Biochemist: The target is a minor tail protein from an unclassified member of Caudoviricetes, possibly only one domain of it, and the binder is a nanobody, numbered here sequentially along its chain.
Target sequence: MRQYARGYLAFCVKVGSHFKELLEEKGALREYNAETGADLGYLEAGSYGNQELFITTYCESAEPLEPKPVDVADFTEERMAVWRGQIQRFLRQAEIPPVNAIGFRIIADLDN
Starting nanobody, our first reference: EVQLVESGGGLVQAGGSLRLSCVASGIDFDTEMMAWYRQPPGNERDWVATIKGDKTDYADSVKGRFTVSRDNAKNTLYLQMNSLEPEDTATYYCWDLPTFIWGQGTLVTVSS

Here is the predicted structure of the unmutated complex.
Amino acid sequence: MRQYARGYLAFCVKVGSHFKELLEEKGALREYNAETGADLGYLEAGSYGNQELFITTYCESAEPLEPKPVDVADFTEERMAVWRGQIQRFLRQAEIPPVNAIGFRIIADLDN
Amino acid sequence: EVQLVESGGGLVQAGGSLRLSCVASGIDFDTEMMAWYRQPPGNERDWVATIKGDKTDYADSVKGRFTVSRDNAKNTLYLQMNSLEPEDTATYYCWDLPTFIWGQGTLVTVSS
């Protein structure tokens, strides 16, 4: 079995993985971004056979042995409030219940 | 003004049952999407169940054991919890999708 690994720092919320079709194939995320000017994305991450789905605003990644610097001054309260509002509005419009709180997470991804 | 007040938590032995209540005010109770969440000690808040109209959905970990329901005359959301396991120990919150308002929570402790 071949593995790869990637770490993420993301401002995000976890949602049920069954919503992937709505986000990607049905274009709900693309339509929201076009309507509002937001730049929401999604991230699938997990391990072999077990994937979690996140809706993201800020999202940065790094591969093993390639640490990336992060300037915490870029994460102002004003910017985070905008990001939170964008995610909340999207969840309301798409009627997607969040699994956890909206906020920053470090996410590990293997075998993807 | 939106208010959500949970009650019905307590100490129960594994295999037992509890019914939680959430009294809501200031929302369009009959039509809004509402949910139950729980926060186990030392962990993030996690989705349990959703109800909108007659449609319900459940997290895999509680399917077949928990039932969400509502009484529109009393503006009350219920969570019937059967076959409780120690892993169900958490503070349980009711939640309203359009407003993102949380209640104060009610503690459920399941002893082995």
């Amino acid at each position: 079995m071949r593995q790869y690994a990637r770490g993420y720092l993301a401002f995000c919320v976890k949602v049920g993985s069954h919503f992937k079709e709505l986000l990607e194939e049905k274009g709900a995320l693309r339509e929201y971004n076009a309507e509002t000017g937001a730049d929401l994305g999604y991230l699938e991450a997990g391990s072999y056979g077990n994937q979690e789905l996140f809706i993201t605003t800020y999202c940065e990644s790094a591969e093993p042995l390639e640490p990336k610097p992060v300037d915490v001054a870029d994460f102002t309260e004003e910017r985070m409030a905008v990001w939170r509002g964008q995610i909340q509005r999207f969840l309301r419009q798409a009627e997607i219940p969040p699994v956890n709180a909206i906020g920053f997470r470090i996410i590990a991804d293997l075998d993807n | 003004e939106v208010q959500l007040v949970e009650s019905g938590g307590g100490l129960v032995q594994a295999g037992g049952s509890l019914r939680l209540s959430c009294v809501a005010s200031g929302i369009d109770f009959d039509t809004e999407m509402m949910a139950w969440y729980r926060q186990p000690p030392g962990n993030e808040r996690d989705w349990v169940a959703t109800i909108k109209g007659d449609k319900t959905d459940y997290a895999d970990s509680v399917k077949g054991r928990f039932t969400v329901s509502r009484d529109n005359a009393k503006n009350t959301l219920y969570l019937q919890m059967n076959s409780l396991e120690p892993e169900d120990t958490a503070t349980y919150y009711c939640w309203d999708l359009p407003t993102f308002i949380w209640g104060q929570g009610t503690l459920v402790t399941v002893s082995s």
Every structure and every verdict on binding here is computed from modelled complexes, not measured. The first candidate carries two replacements, T50V in CDR2 and F100N in CDR3. In the reference, T50 only grazes the target's P97, while F100 lies against the target's Q88, L91 and R92. What happens?

Structural biologist: Computed binding goes down sharply, so the reference stays. The model no longer places either new side chain reliably. A likely reason is that N100 is small and polar where an aromatic ring had covered the target, but V50 changes too, so the blame can't be divided.

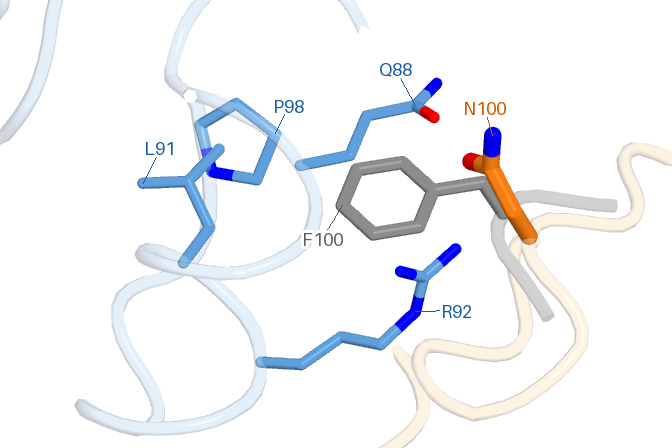
Close-up of F100N laid onto the starting pose, with the old side chain in gray, the new one in orange and the target's Q88, L91, R92 and P98 in blue. Here and below, any dashes link polar atoms that lie close in one sampled model; the text goes by what most predictions agree on, which may be fewer bonds.

Biochemist: Next, M33R in CDR1 comes together with W95M in CDR3. M33 lightly touches the target's E95, and W95 sits against the target's P98. Does an arginine beside that acid help?

Structural biologist: The pair is predicted to be strongly damaging, and the reference is unchanged. Neither R33 nor M95 has a dependable position in the model, so no new charge pairing can be claimed. Losing the broad aromatic face of W95 may matter, though this candidate can't separate it from M33R.

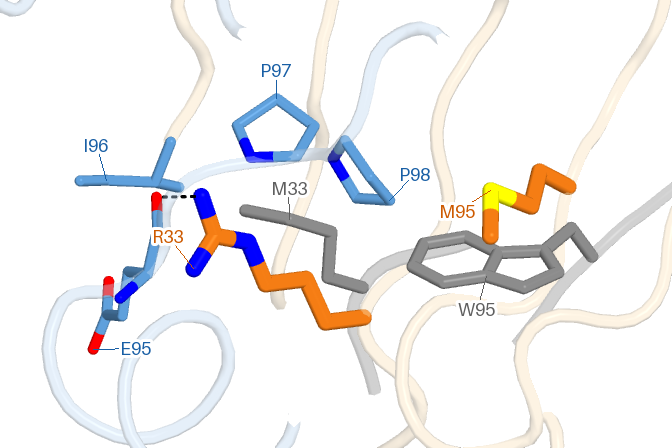
Close-up of M33R and W95M with the target's E95, I96, P97 and P98.

Biochemist: The third candidate pairs K52S in CDR2 with F100E in CDR3. K52 forms a salt bridge with the target's E95, and F100 still covers Q88, L91 and R92. How does it fare?

Structural biologist: Predicted binding is much weaker, and we keep the reference. The modelled interface is too uncertain to assign contacts to S52 or E100. Serine can't replace lysine's positive charge, and glutamate lacks an aromatic surface; either loss could contribute.

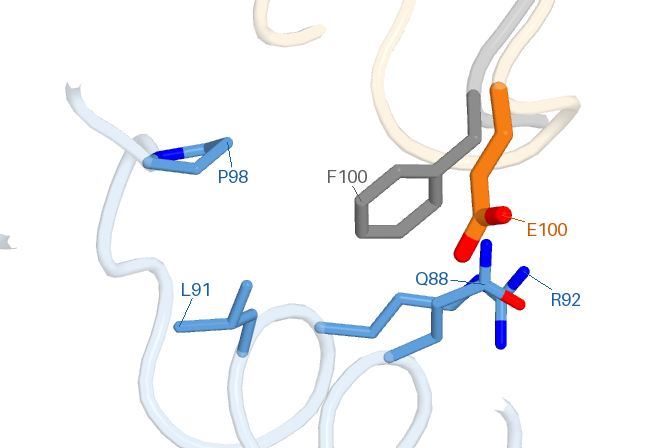
Close-up of F100E laid onto the starting pose, with the target's Q88, L91, R92 and P98.

Biochemist: Now M33I in CDR1 with F100W in CDR3. The old residues are the same ones: M33 touching E95 lightly, F100 against Q88, L91 and R92. What does the prediction say?

Structural biologist: The modelled interface improves, and this candidate becomes the reference, carrying I33 and W100. I33 now rests firmly against E95, and W100 keeps the phenylalanine's contacts while adding the target's P98. Elsewhere, T50 and W95 both settle against the target's P97 and D57 hydrogen-bonds to H18, while Y37 lets go of V99. The larger aromatic surface of tryptophan is a plausible contributor, but the gain belongs to the pair.

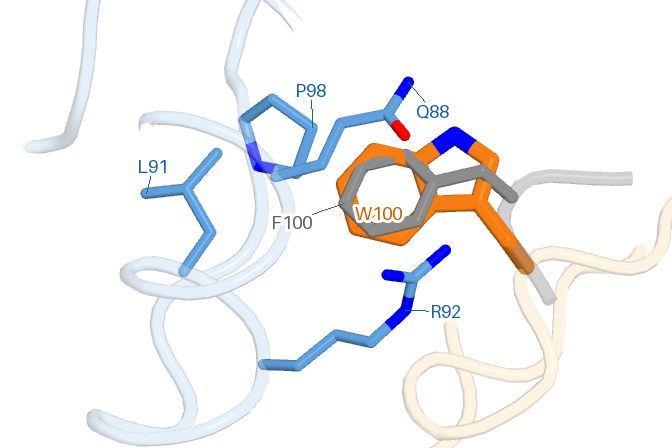
Close-up of F100W with the target's Q88, L91, R92 and P98.

Biochemist: On that new reference, take T50Y alone, in CDR2. T50 now lies against the target's P97. Is a bigger, aromatic side chain welcome there?

Structural biologist: Computed binding goes down, so T50 stays. Y50 still meets P97, which means the listed contact doesn't account for the loss. Tyrosine's bulk may be poorly suited to a place that threonine fills.

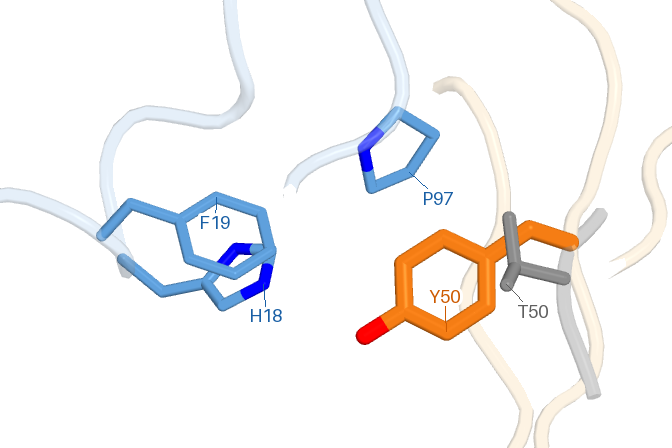
Close-up of T50Y with the target's H18, F19 and P97.

Biochemist: Then L97Q, a single replacement in CDR3. L97 nestles among the target's R92, E95 and P97. Can a polar side chain of similar length do the job?

Structural biologist: It is predicted to be severely damaging, and L97 is retained. The model can't settle on a position for Q97. The simplest inference is that this spot relies on a hydrophobic side chain, and glutamine's polar amide is a poor substitute.

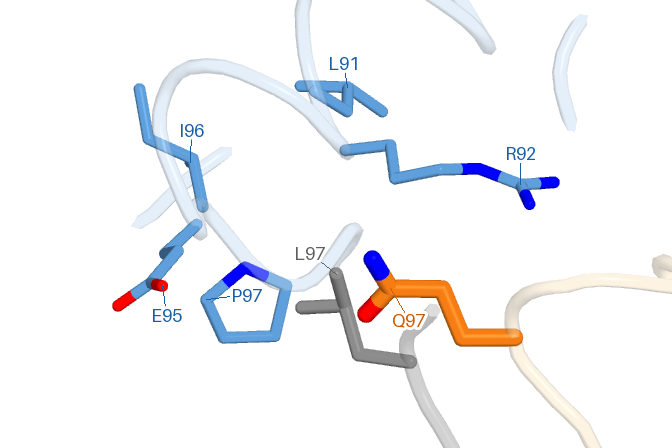
Close-up of L97Q with the target's L91, R92, E95, I96 and P97.

Biochemist: Back to CDR1 with I33V, which trims I33 where it rests against the target's E95. Does the missing carbon matter?

Structural biologist: Hardly: the replacement is predicted to be tolerated, with computed binding about level. V33 keeps the contact with E95, as one might expect from a similar branched hydrophobic residue. With no clear gain, the reference keeps I33.

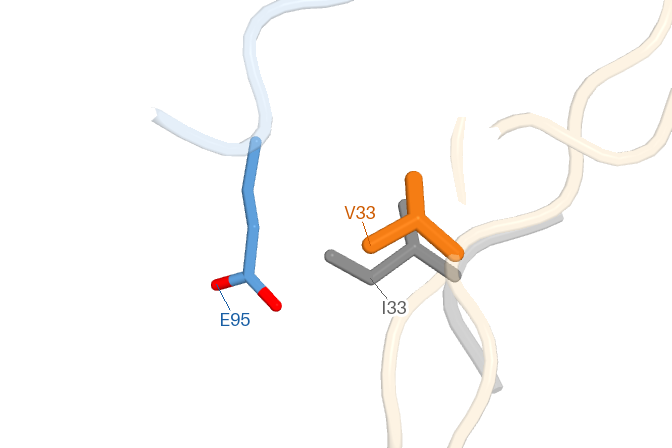
Close-up of I33V with the target's E95.

Biochemist: P98K is next, in CDR3. The binder's P98 makes a hydrogen bond through its backbone to the target's R92. What does a long, charged side chain do there?

Structural biologist: Predicted binding is stronger, and K98 enters the reference. Curiously, K98 has only a slight contact with R92 in this model, and the backbone hydrogen bond is no longer seen. The contacts therefore leave the gain unexplained, and two positive charges near each other offer no obvious reason for it.

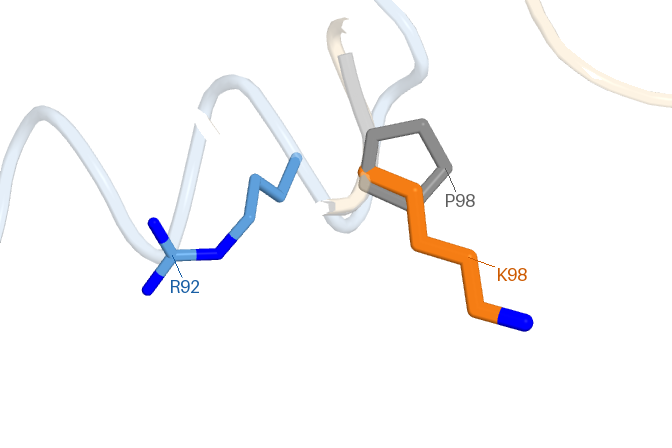
Close-up of P98K with the target's R92.

Biochemist: Now two CDR3 replacements together, W95Y and L97V. W95 covers the target's P97 and P98, and L97 touches R92, E95, I96 and P97. Both new residues keep something of the old character. Is that enough?

Structural biologist: Not by this prediction: the modelled interface deteriorates badly, and the reference holds. Neither Y95 nor V97 is placed with any certainty. Both are smaller than what they replace, so lost hydrophobic surface is a reasonable guess, without saying which one costs more.

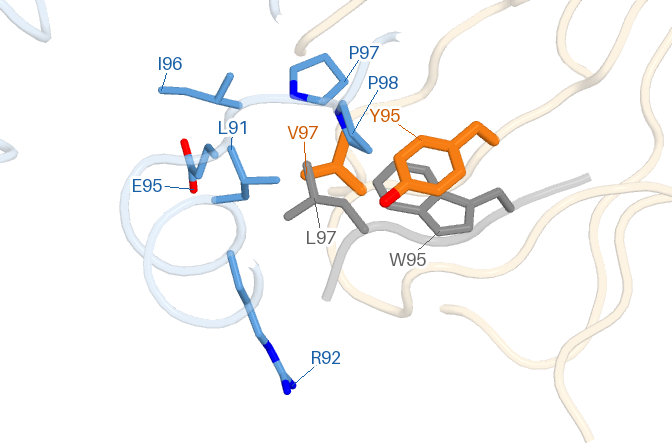
Close-up of W95Y and L97V with the target's L91, R92, E95, I96, P97 and P98.

Biochemist: The following candidate has K98P and W100F, which puts the starting residues back at both CDR3 positions. K98 hardly meets R92, while W100 spans Q88, L91, R92 and the target's P98. Where does that leave binding?

Structural biologist: Much weaker, as computed, so K98 and W100 remain. P98 regains its backbone hydrogen bond to R92, and Y37 again meets V99. But F100 no longer reaches the target's P98, T50 loses P97, and L97 loses both R92 and P97. Reduced aromatic reach may be part of it; the two reversals can't be weighed separately here.

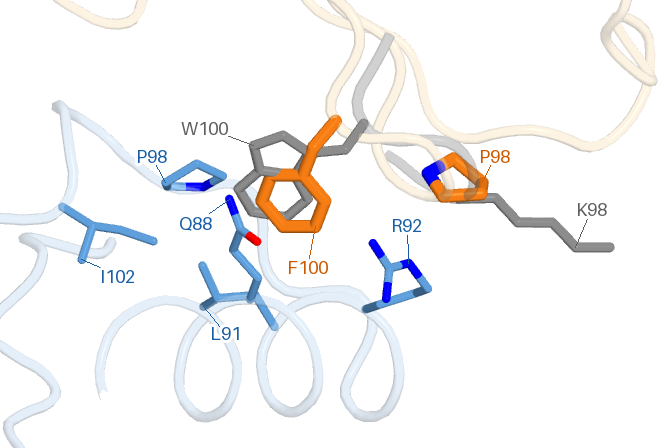
Close-up of K98P and W100F with the target's Q88, L91, R92, P98 and I102.

Biochemist: I33M tests the starting residue on its own in CDR1, now that the rest of the reference has changed. I33 sits against E95. Does methionine do as well?

Structural biologist: It does not; computed binding goes down, and I33 stays. M33 touches both E95 and P97, yet L97 gives up its own contact with P97. Perhaps the longer, more flexible methionine competes for that proline, a tentative reading.

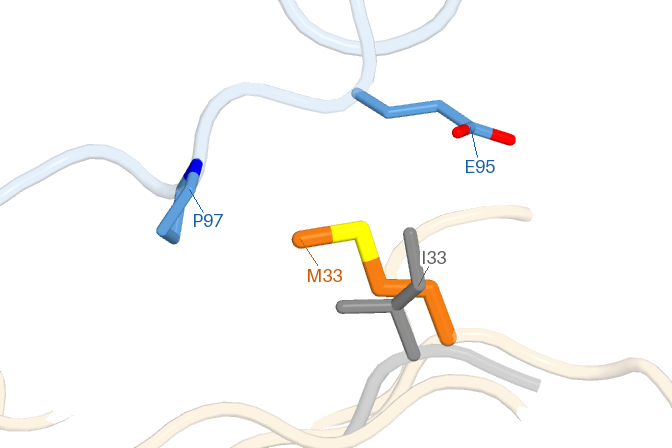
Close-up of I33M with the target's E95 and P97.

Biochemist: Another CDR3 pair: W95I with L97V. As before, W95 covers P97 and P98 of the target, and L97 touches R92, E95, I96 and P97. Does an aliphatic residue serve at 95?

Structural biologist: Together the replacements are predicted to be highly damaging, and the reference is kept. The model gives no trustworthy placement for I95 or V97. I95 is hydrophobic but lacks tryptophan's flat aromatic surface, which may count against it; V97 is again a confounder.

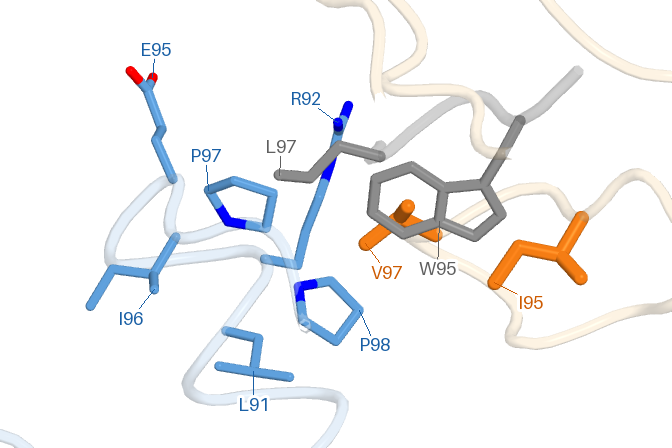
Close-up of W95I and L97V with the target's L91, R92, E95, I96, P97 and P98.

Biochemist: T50A strips the CDR2 side chain down to a methyl group. T50 lies against the target's P97. What is the effect?

Structural biologist: A large drop in predicted binding, so T50 holds its place. A50 has just a faint contact with P97, and L97 loses that proline too. Alanine offers neither threonine's size nor its hydroxyl, and either lack could be responsible.

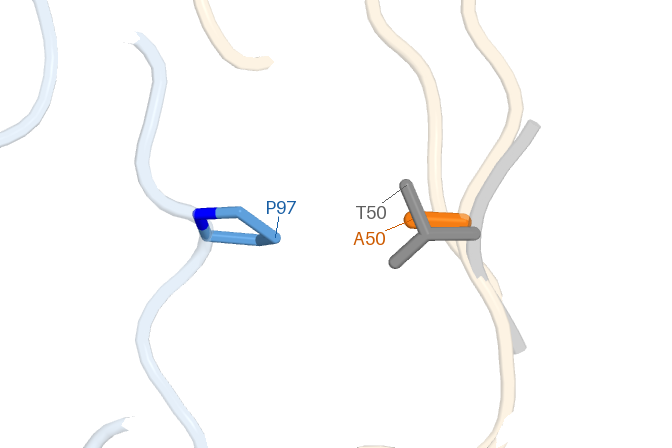
Close-up of T50A with the target's P97.

Biochemist: D57M, also in CDR2, swaps an acid for a hydrophobic chain. In the current reference D57 makes only slight contact with the target's H18. Is there room to gain?

Structural biologist: Predicted binding is far weaker, and D57 stays. M57 actually lies more fully against H18, but L97 loses R92 and P97. One inference is that a polar, acidic residue suits the neighborhood of this histidine better than a greasy one, even when the greasy one touches more.

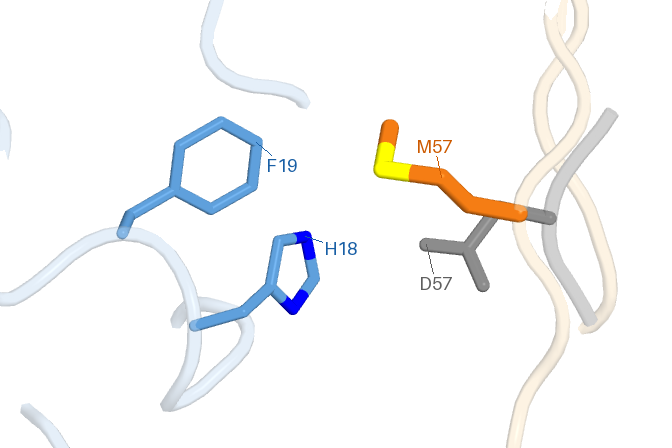
Close-up of D57M with the target's H18 and F19.

Biochemist: W100H keeps a ring at CDR3 position 100, but a smaller and more polar one. W100 covers Q88, L91, R92 and the target's P98. Does the ring suffice?

Structural biologist: No, the modelled interface deteriorates greatly, and W100 remains. H100 can't be positioned with confidence. Since this replacement stands alone, the loss is its own, and it fits a need for a large hydrophobic aromatic surface.

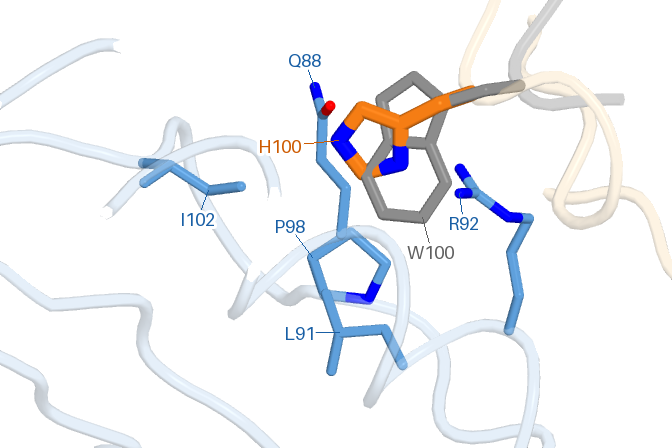
Close-up of W100H with the target's Q88, L91, R92, P98 and I102.

Biochemist: T50V appeared in the first candidate alongside another replacement. Here it is alone, with T50 against the target's P97. How does valine compare with threonine of nearly the same shape?

Structural biologist: It is predicted to be very damaging, and T50 is retained. V50 still meets P97, so the contact itself isn't what disappears. The main difference is threonine's hydroxyl, which suggests that polarity matters at this position.

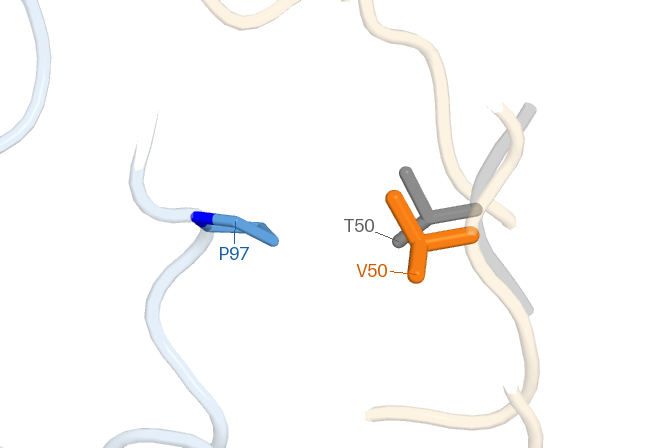
Close-up of T50V with the target's P97.

Biochemist: K52I isolates the CDR2 lysine, whose salt bridge to the target's E95 has persisted throughout the references. What if it becomes hydrophobic?

Structural biologist: Computed binding falls steeply, so K52 stays. I52 keeps no lasting contact with the target. An uncharged side chain can't form the salt bridge, and that is the most direct explanation.

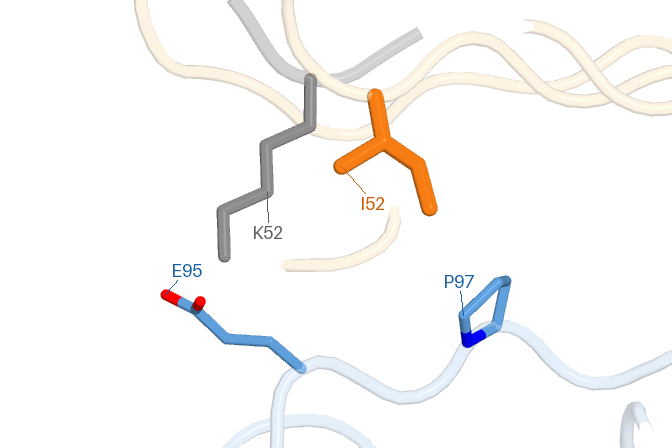
Close-up of K52I with the target's E95 and P97.

Biochemist: One more at CDR2 position 50: T50D, which brings in a negative charge where T50 meets P97. Which way does this go?

Structural biologist: Predicted binding is stronger, and D50 joins the reference. D50 touches P97 just as T50 did, so the contact list doesn't reveal the source of the gain. It does fit the idea that a compact polar side chain suits this position.

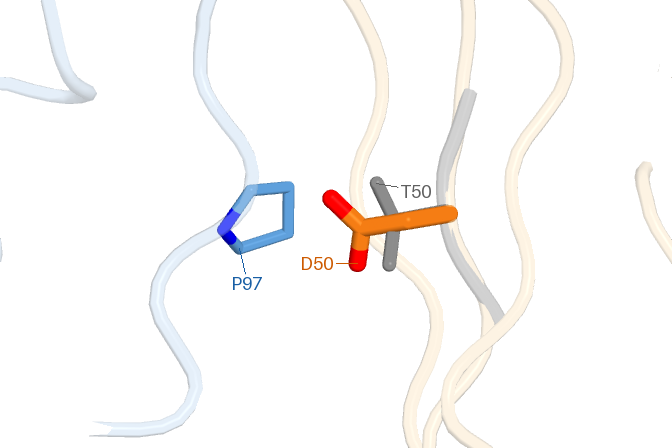
Close-up of T50D with the target's P97.

Biochemist: So which design ranks best overall, and what does this target want from a binder?

Structural biologist: The last reference, with M33I, T50D, P98K and F100W, is predicted to be far better than the start.
Final nanobody: EVQLVESGGGLVQAGGSLRLSCVASGIDFDTEIMAWYRQPPGNERDWVADIKGDKTDYADSVKGRFTVSRDNAKNTLYLQMNSLEPEDTATYYCWDLKTWIWGQGTLVTVSS

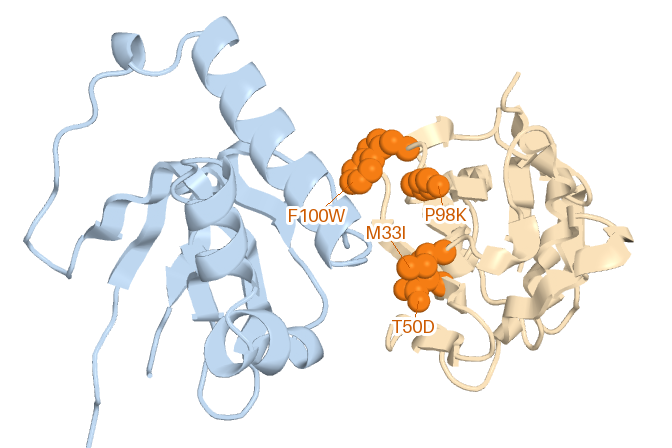
The whole final complex, with the target in pale blue, the binder in pale orange and the side chains that differ from the start as orange spheres.

Structural biologist: The predictions favor a hydrophobic CDR3 centered on W100, which covers the target's Q88, L91, R92 and P98. Histidine alone fails there in the model, and the asparagine, glutamate and phenylalanine candidates fall too, though each carries a second replacement. L97 should stay hydrophobic: glutamine is heavily penalized by itself, while valine was tried only alongside changes at W95. Keeping W95 against the target's P97 and P98 looks prudent, but no candidate tests it alone. K98 is favored over proline, for reasons the contacts don't show; in the final model its backbone hydrogen-bonds to R92.

Biochemist: And the other loops and the framework?

Structural biologist: In CDR2, K52 should keep its positive charge for the target's E95. Position 50 favors aspartate, then threonine; alanine and valine are strongly disfavored, and tyrosine less so. D57 is better left acidic than made into methionine. In CDR1, isoleucine or valine suits position 33, with methionine weaker. The framework adds Y37, hydrogen-bonded to the backbone of the target's P98, E44 in a salt bridge with R105, and W47, paired backbone to backbone with V99. None of those three was varied, so keeping them rests on their modelled contacts alone. Above all, the predictions warn against judging a replacement by contact alone: M57 and V50 both touch the target, and both are predicted to weaken binding greatly.